Nanobody variants against a UPF0033 domain-containing protein

The target, a UPF0033 domain-containing protein from Pseudomonadota: MDLEIDVVGLRCPLPVLKLKKRIEPLRPGSTIRLQTSDPTTLKDVPAYCRLAGHQVVSMQSIDPPYEFIIRMAD

The starting nanobody: QLQLVESGGGLVQAGGSMRLSCAASGSISGYYMGWHRQAPGKQRELVAAIHGGGKGYDDSVKGRFTISRDNTKNTVYLQMNSLKVEDTAVYYCARDSLSPYGFDYWGQGTQVTVSS

The two are predicted to dock like this:
């Protein structure tokens, strides 16, 4: 992983905004592991990734903490 | 072009309170609005954000800071209570876009200094 982001305990809209801000300086194609606990992230993180052109490579959505493996756009 | 202007910063003793305001030259309704801060030698960090009915806080400020907004005045507020020396920073208001085709707008910043 090029970056690991822990936003467990943070509520909407902070998790997605922190994700966006933390990955801004990364190189294209960087990989991120994101951990969340707010169930709104199960919808909001994939929606953000679609808008930004990032790929959600895998997603653990059964029990918090939820986990997203994300690959940034090339 | 949207302009954001922060005000309300200054010097305050630890344990004190301060309210920051961010006046926007256009609508903030429906947008992601946030407060960021940058301490000397540190990266700028998002500490509070508001969108729709949702408000989120970084753990470092949770329970002490409250974000709010008045859409009729196009103004966002940050009420800061129980201030600590480590809250000393330049505070920036931002209107954020999650779209790669949108722009993020930033204010000029307002200095908050918490003395012990």
């Amino acid at each position: 992983m090029d970056l690991e982001i822990d936003v467990v305990g943070l509520r909407c809209p902070l998790p997605v905004l922190k994700l966006k801000k933390r990955i801004e300086p990364l190189r294209p194609g960087s990989t991120i592991r994101l951990q969340t606990s707010d169930p709104t992230t199960l919808k909001d993180v994939p929606a953000y990734c679609r808008l930004a052109g990032h790929q959600v490579v895998s997603m653990q959505s059964i029990d918090p903490p939820y986990e997203f493996i994300i690959r940034m756009a090339d | 072009q949207l302009q954001l202007v922060e005000s309300g910063g200054g010097l305050v003793q630890a344990g004190g309170s301060m309210r920051l305001s961010c006046a926007a030259s256009g609508s903030i309704s429906g947008y992601y609005m946030g407060w960021h801060r940058q301490a000397p030698g540190k990266q700028r960090e998002l500490v509070a954000a508001i969108h729709g009915g949702g408000k989120g806080y970084d753990d470092s400020v949770k329970g002490r800071f409250t974000i709010s907004r008045d859409n009729t005045k196009n103004t966002v507020y940050l009420q800061m209570n129980s201030l600590k020396v480590e809250d000393t920073a330049v505070y920036y208001c931002a209107r954020d876009s999650l779209s790669p085709y949108g722009f993020d707008y930033w204010g000029q910043g307002t200095q908050v200094t918490v003395s012990s």

The site comprises a target loop, G9 to P13, and two helical stretches. One offers hydrophobic L14, V16 and L17 beside charged K18, K20, K21 and E24; the other offers Y48, L51 and A52. Numbering runs sequentially along each chain and follows no antibody scheme.

Every structure and binding outcome here comes from computation, not experiment. Each mutant is made from and compared with the working design, the best so far, which is initially the starting nanobody.

1. Binder D104, in CDR3, forms a salt bridge with target K20 but lies near like-charged E24. What's the binding verdict on D104Q? Result: Unfavorable, with weaker predicted binding. No reliable pose emerges. The attraction to lysine probably outweighs any repulsion from E24.

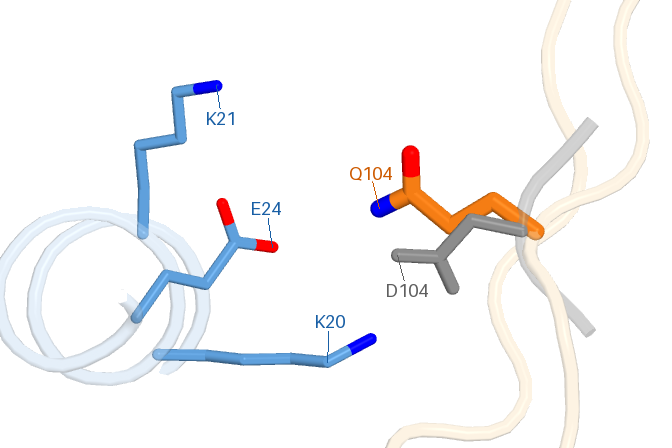
D104Q, with the old side chain gray, the new one orange, and target K20, K21 and E24 blue. In every panel, a dashed line is a polar contact in that particular model; a bond that most other predictions lack is treated as absent in the text.

2. Binder S97, in CDR3, hydrogen-bonds through its backbone to target K20. Is S97Q tolerated without loss of affinity? Result: No, predicted affinity is lost. The mutant's placement is uncertain. Glutamine has the same backbone groups, so its bulk may instead disturb the loop.

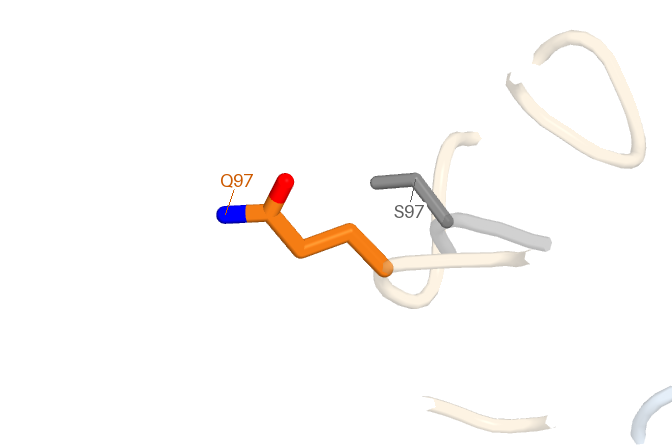
S97Q, overlaid on the working design's pose.

3. Binder A49, in CDR2, rests against target P13. Does the A49V variant lose affinity for the target? Result: Yes, modelled affinity falls. No dependable complex is predicted, perhaps because a branched side chain crowds the proline ring.

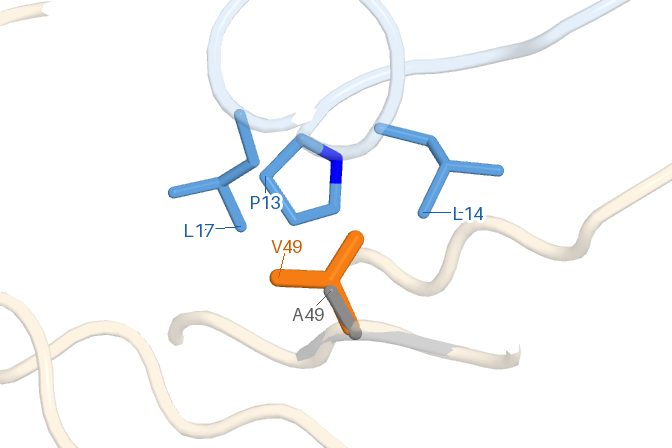
A49V, overlaid on the working design's pose, with target P13, L14 and L17.

4. Binder D58, in CDR2, forms a salt bridge with target K18. What's the binding verdict on D58L? Result: Unfavorable, as binding is predicted to weaken. The new contacts are uncertain, but leucine's inability to pair with a positive charge is a likely cause.

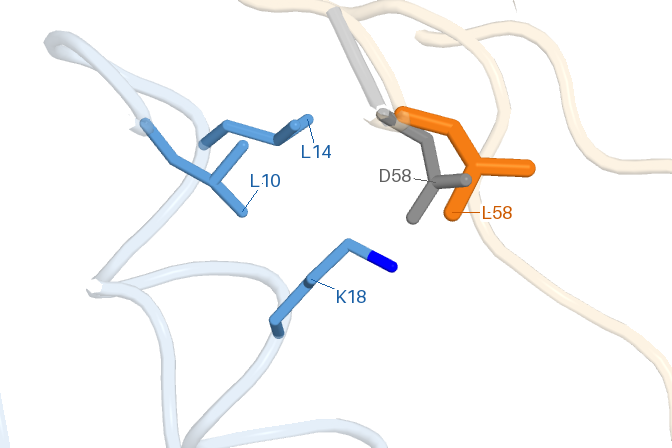
D58L, overlaid on the working design's pose, with target L10, L14 and K18.

5. Binder Y32, in CDR1, lies against target P13 and L17. Is Y32L tolerated without loss of affinity? Result: No, computed affinity drops. The mutant has no clear docking position. Leucine may cover this hydrophobic patch less well than a flat ring.

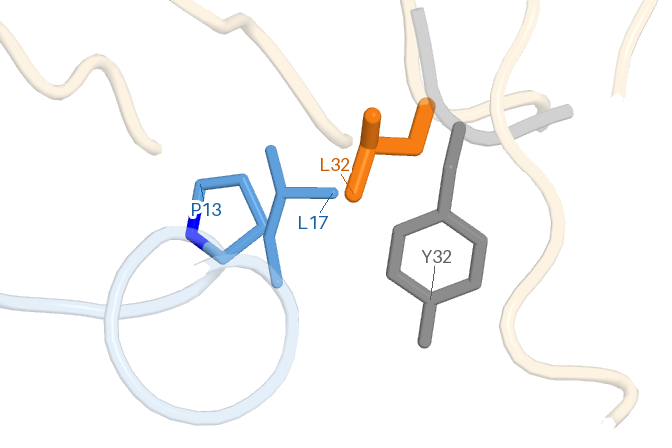
Y32L beside target P13 and L17.

6. Binder D96, in CDR3, touches target L17 and forms a salt bridge with K20. Does the D96W variant lose affinity? Result: Yes, a loss is predicted. No trustworthy pose results. Tryptophan removes the charge and adds bulk, and either could be responsible.

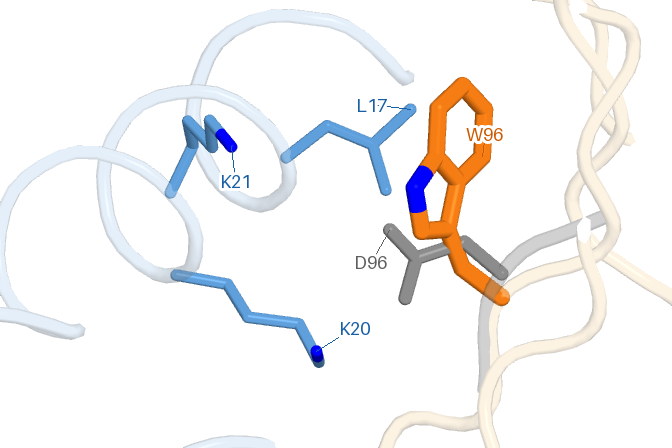
D96W beside target L17, K20 and K21.

7. Binder L98, in CDR3, nestles against target V16 and Y48. What's the binding verdict on L98S? Result: Unfavorable, with weaker binding expected. The bound geometry is unresolved. Small, polar serine presumably cannot replace leucine's hydrophobic contact.

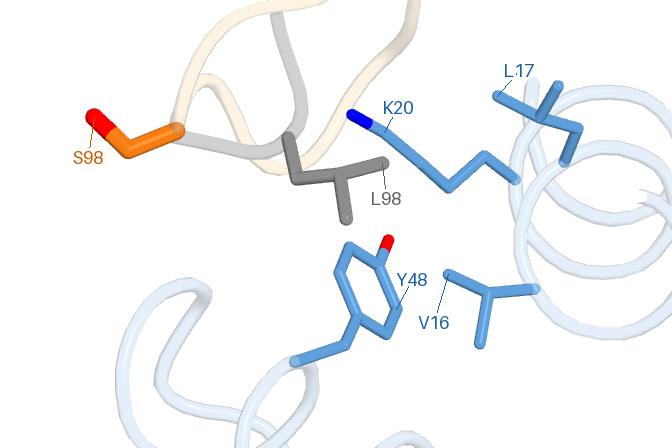
L98S beside target V16, L17, K20 and Y48.

8. Binder Y32 covers target P13 and L17 with a single ring. Is Y32W tolerated without loss of affinity? Result: No, predicted affinity declines. The mutant cannot be placed reliably. Since leucine also loses, the patch seems to suit tyrosine's size and shape, or perhaps its hydroxyl.

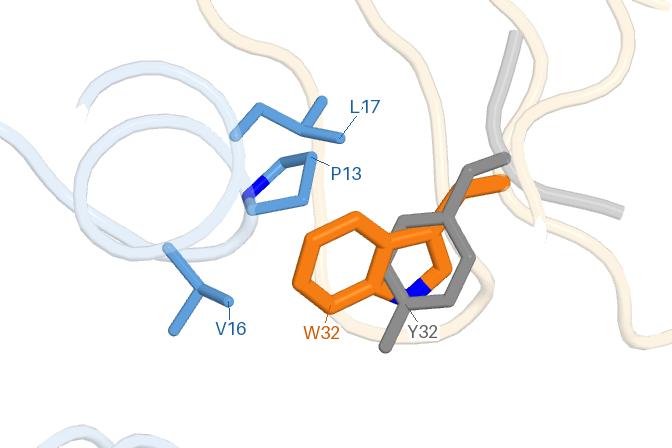
Y32W beside target P13, V16 and L17.

9. Binder A49 meets target P13 with only a methyl side chain. Does the A49T variant lose affinity? Result: Yes, computed affinity is lower. The pose is doubtful. Threonine is branched like valine but polar, so their shared outcome suggests a shortage of room.

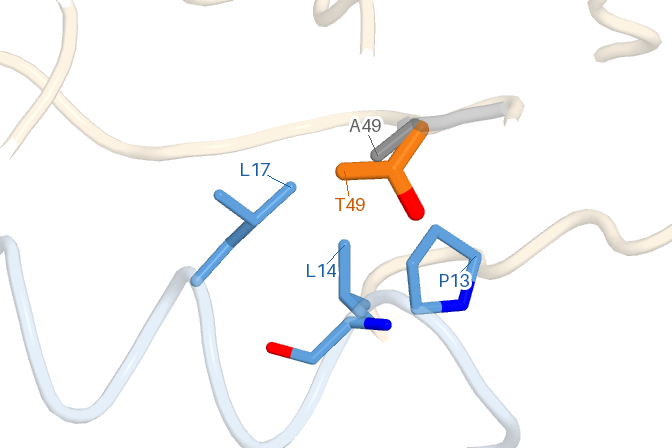
A49T, overlaid on the working design's pose, with target P13, L14 and L17.

10. Binder G56, in CDR2, grazes target R11, C12, P13 and L14. What's the binding verdict on G56Q? Result: Unfavorable, with weaker modelled binding. No convincing arrangement appears. An added side chain may obstruct the approach to the target loop.

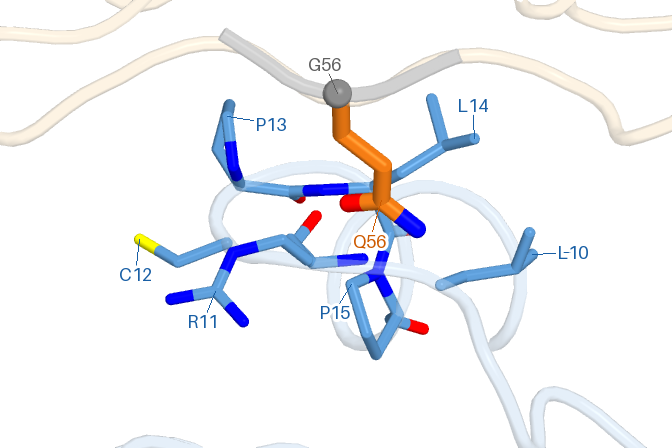
G56Q, overlaid on the working design's pose, with target L10 through P15.

11. Binder L98 reaches target V16 and Y48. Is L98V tolerated without loss of affinity? Result: No, affinity is predicted to fall. The new contacts cannot be assigned. Valine is hydrophobic but shorter, so this and the serine mutant suggest that leucine's reach matters.

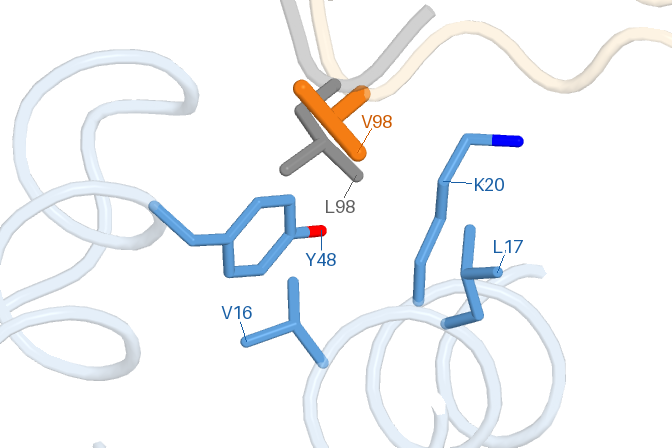
L98V beside target V16, L17, K20 and Y48.

12. Binder G56 only skims target R11 through L14. Does the G56D variant lose affinity? Result: Yes, expected affinity drops. The pose is unreliable despite the nearby arginine. As with glutamine, the position may need glycine's small size or backbone freedom.

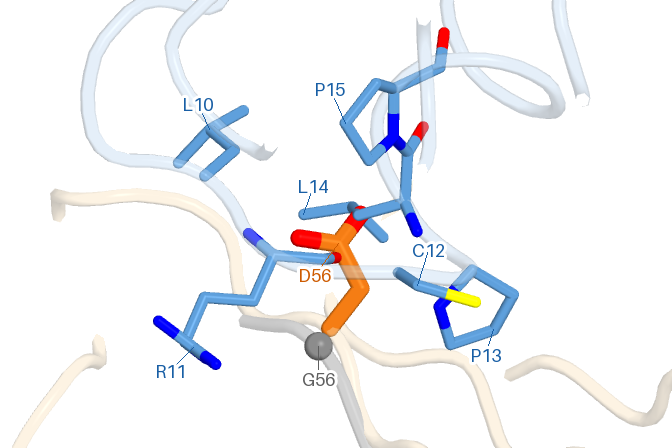
G56D, overlaid on the working design's pose, with target L10 through P15.

13. Binder I50, in CDR2, makes marginal contact with target P13. What's the binding verdict on I50F? Result: Favorable, with far stronger predicted binding. I50F is the first mutation carried into the working design. Phenylalanine still only brushes P13, so the contacts do not explain the gain. It may steady CDR2 from within the nanobody.

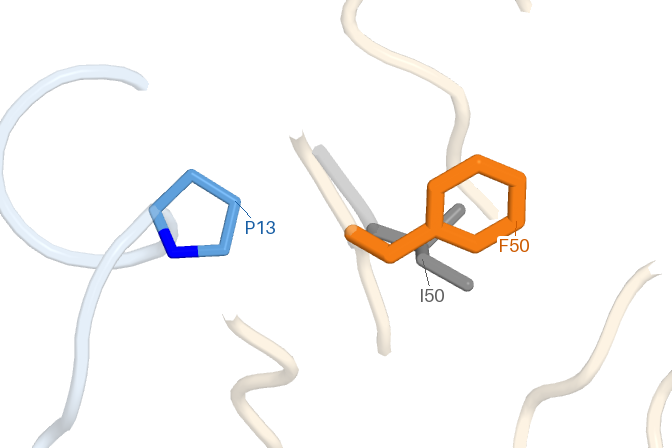
I50F beside target P13.

14. Binder G54, in CDR2, lightly touches target C12 and P13. Is G54S tolerated without loss of affinity? Result: Yes, and predicted affinity even improves. The working design becomes I50F/G54S. Serine settles against target C12, and binder framework residue H36 gains contact with target K21. A small side chain plausibly fills a gap beside the cysteine.

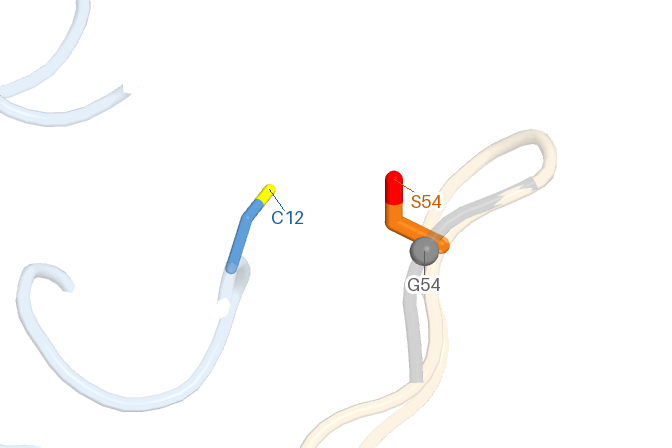
G54S beside target C12.

15. Binder P100, in CDR3, sits against target L51 and A52. Does the P100K variant lose affinity? Result: No, it gains predicted affinity, and the working design becomes I50F/G54S/P100K. Lysine keeps the A52 contact, and its backbone hydrogen-bonds to that of target L51. Binder D96 regains a salt bridge to target K20, while binder L98 loses contact with that lysine. Replacing rigid proline may let the loop adjust, so the benefit need not come from charge.

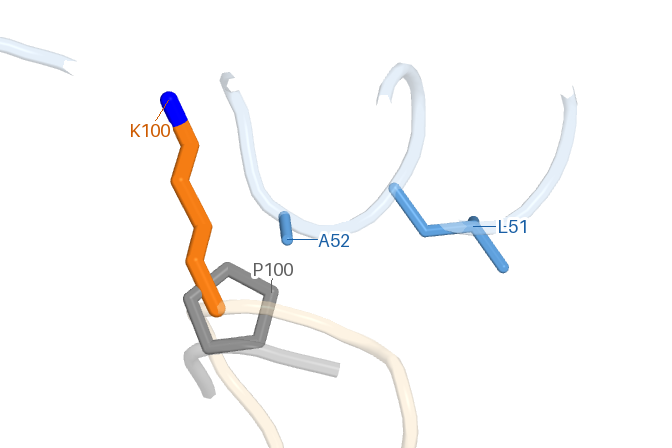
P100K beside target L51 and A52.

16. Binder D104 now forms salt bridges with target K20 and K21, still near E24. What's the binding verdict on D104E? Result: Unfavorable, with weaker computed binding, so D104 stays. Glutamate keeps both bridges, but other contacts shift. Binder D96 loses its contact with target L17 and its bridge to K21, and binder S97 loses its hydrogen bond to target K20. New packing, of binder D96 against target K20 and binder L98 against target L17 and K20, apparently does not compensate. The longer side chain probably displaces CDR3.

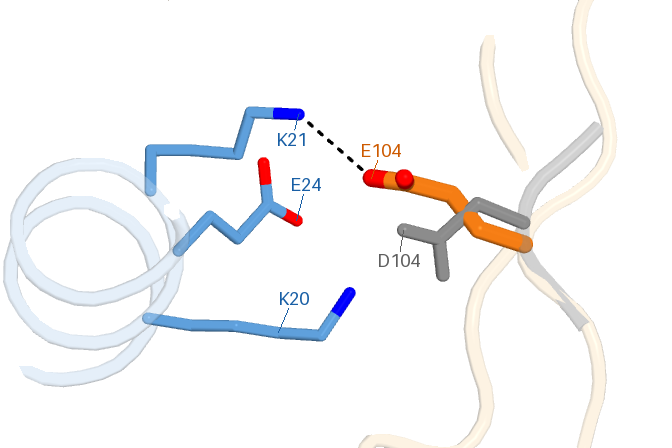
D104E beside target K20, K21 and E24.

17. Binder K100 touches target A52 and shares a backbone hydrogen bond with target L51. Is K100T tolerated without loss of affinity? Result: No, predicted affinity falls sharply, and K100 stays. Threonine keeps the A52 contact but, like proline, makes no such bond. Its branching near the backbone may disfavor the required loop shape.

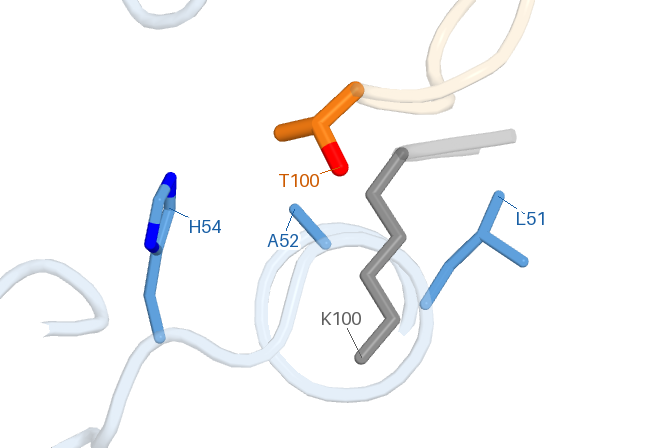
K100T beside target L51, A52 and H54.

18. Binder S54 rests against target C12. Does the S54I variant lose affinity? Result: Yes, a large loss is predicted, and S54 stays. Isoleucine also contacts C12, so the contacts alone do not explain this. The spot may suit a small polar group, with glycine offering too little and isoleucine too much hydrophobic bulk.

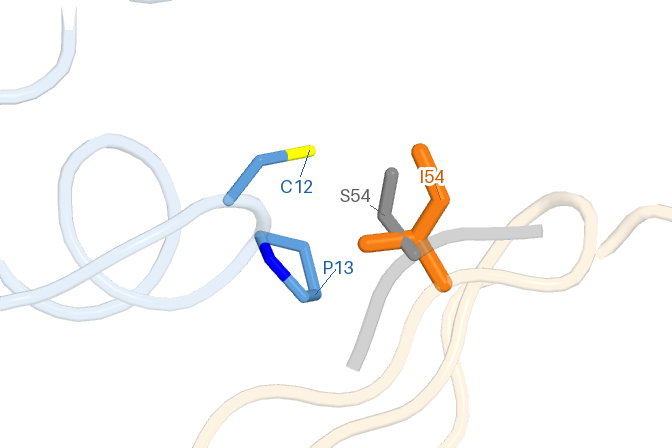
S54I beside target C12 and P13.

The best design overall is I50F/G54S/P100K. Its interface is modelled with confidence, and it is predicted to bind far better than the starting nanobody.

Its sequence: QLQLVESGGGLVQAGGSMRLSCAASGSISGYYMGWHRQAPGKQRELVAAFHGGSKGYDDSVKGRFTISRDNTKNTVYLQMNSLKVEDTAVYYCARDSLSKYGFDYWGQGTQVTVSS

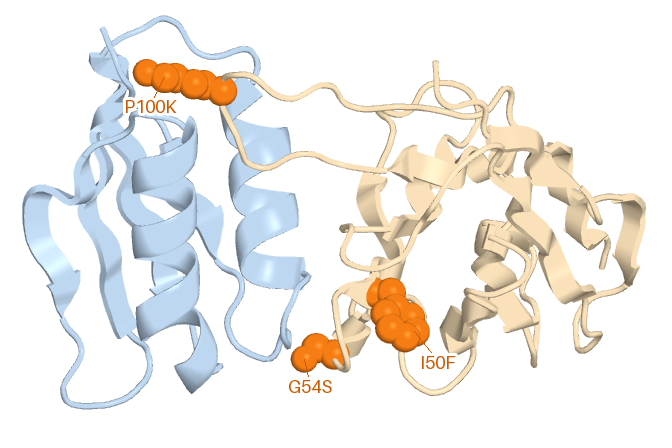
The whole final complex, with the target pale blue, the binder pale orange, and the side chains of I50F/G54S/P100K as orange spheres.

Against this target, the predictions favor acidic side chains facing the lysines: binder D58 for target K18, and binder D96 and D104 for target K20 and K21. They also favor well-fitted hydrophobic contacts, with binder Y32 on target P13 and L17, and binder L98 on target V16 and Y48. Binder H36, L46, H51 and K62 make further contacts, though no mutant tests them.

In CDR2, the predictions favor small residues near the target loop, namely A49, S54 and G56, together with phenylalanine at 50. In CDR3, they favor S97 and K100, whose backbones hydrogen-bond to the target.

They argue against replacing the aspartates with neutral residues, lengthening D104, shortening L98, or exchanging Y32 for leucine or tryptophan. They also disfavor extra bulk at binder positions 49, 54, 56 and 97, and proline or threonine at 100.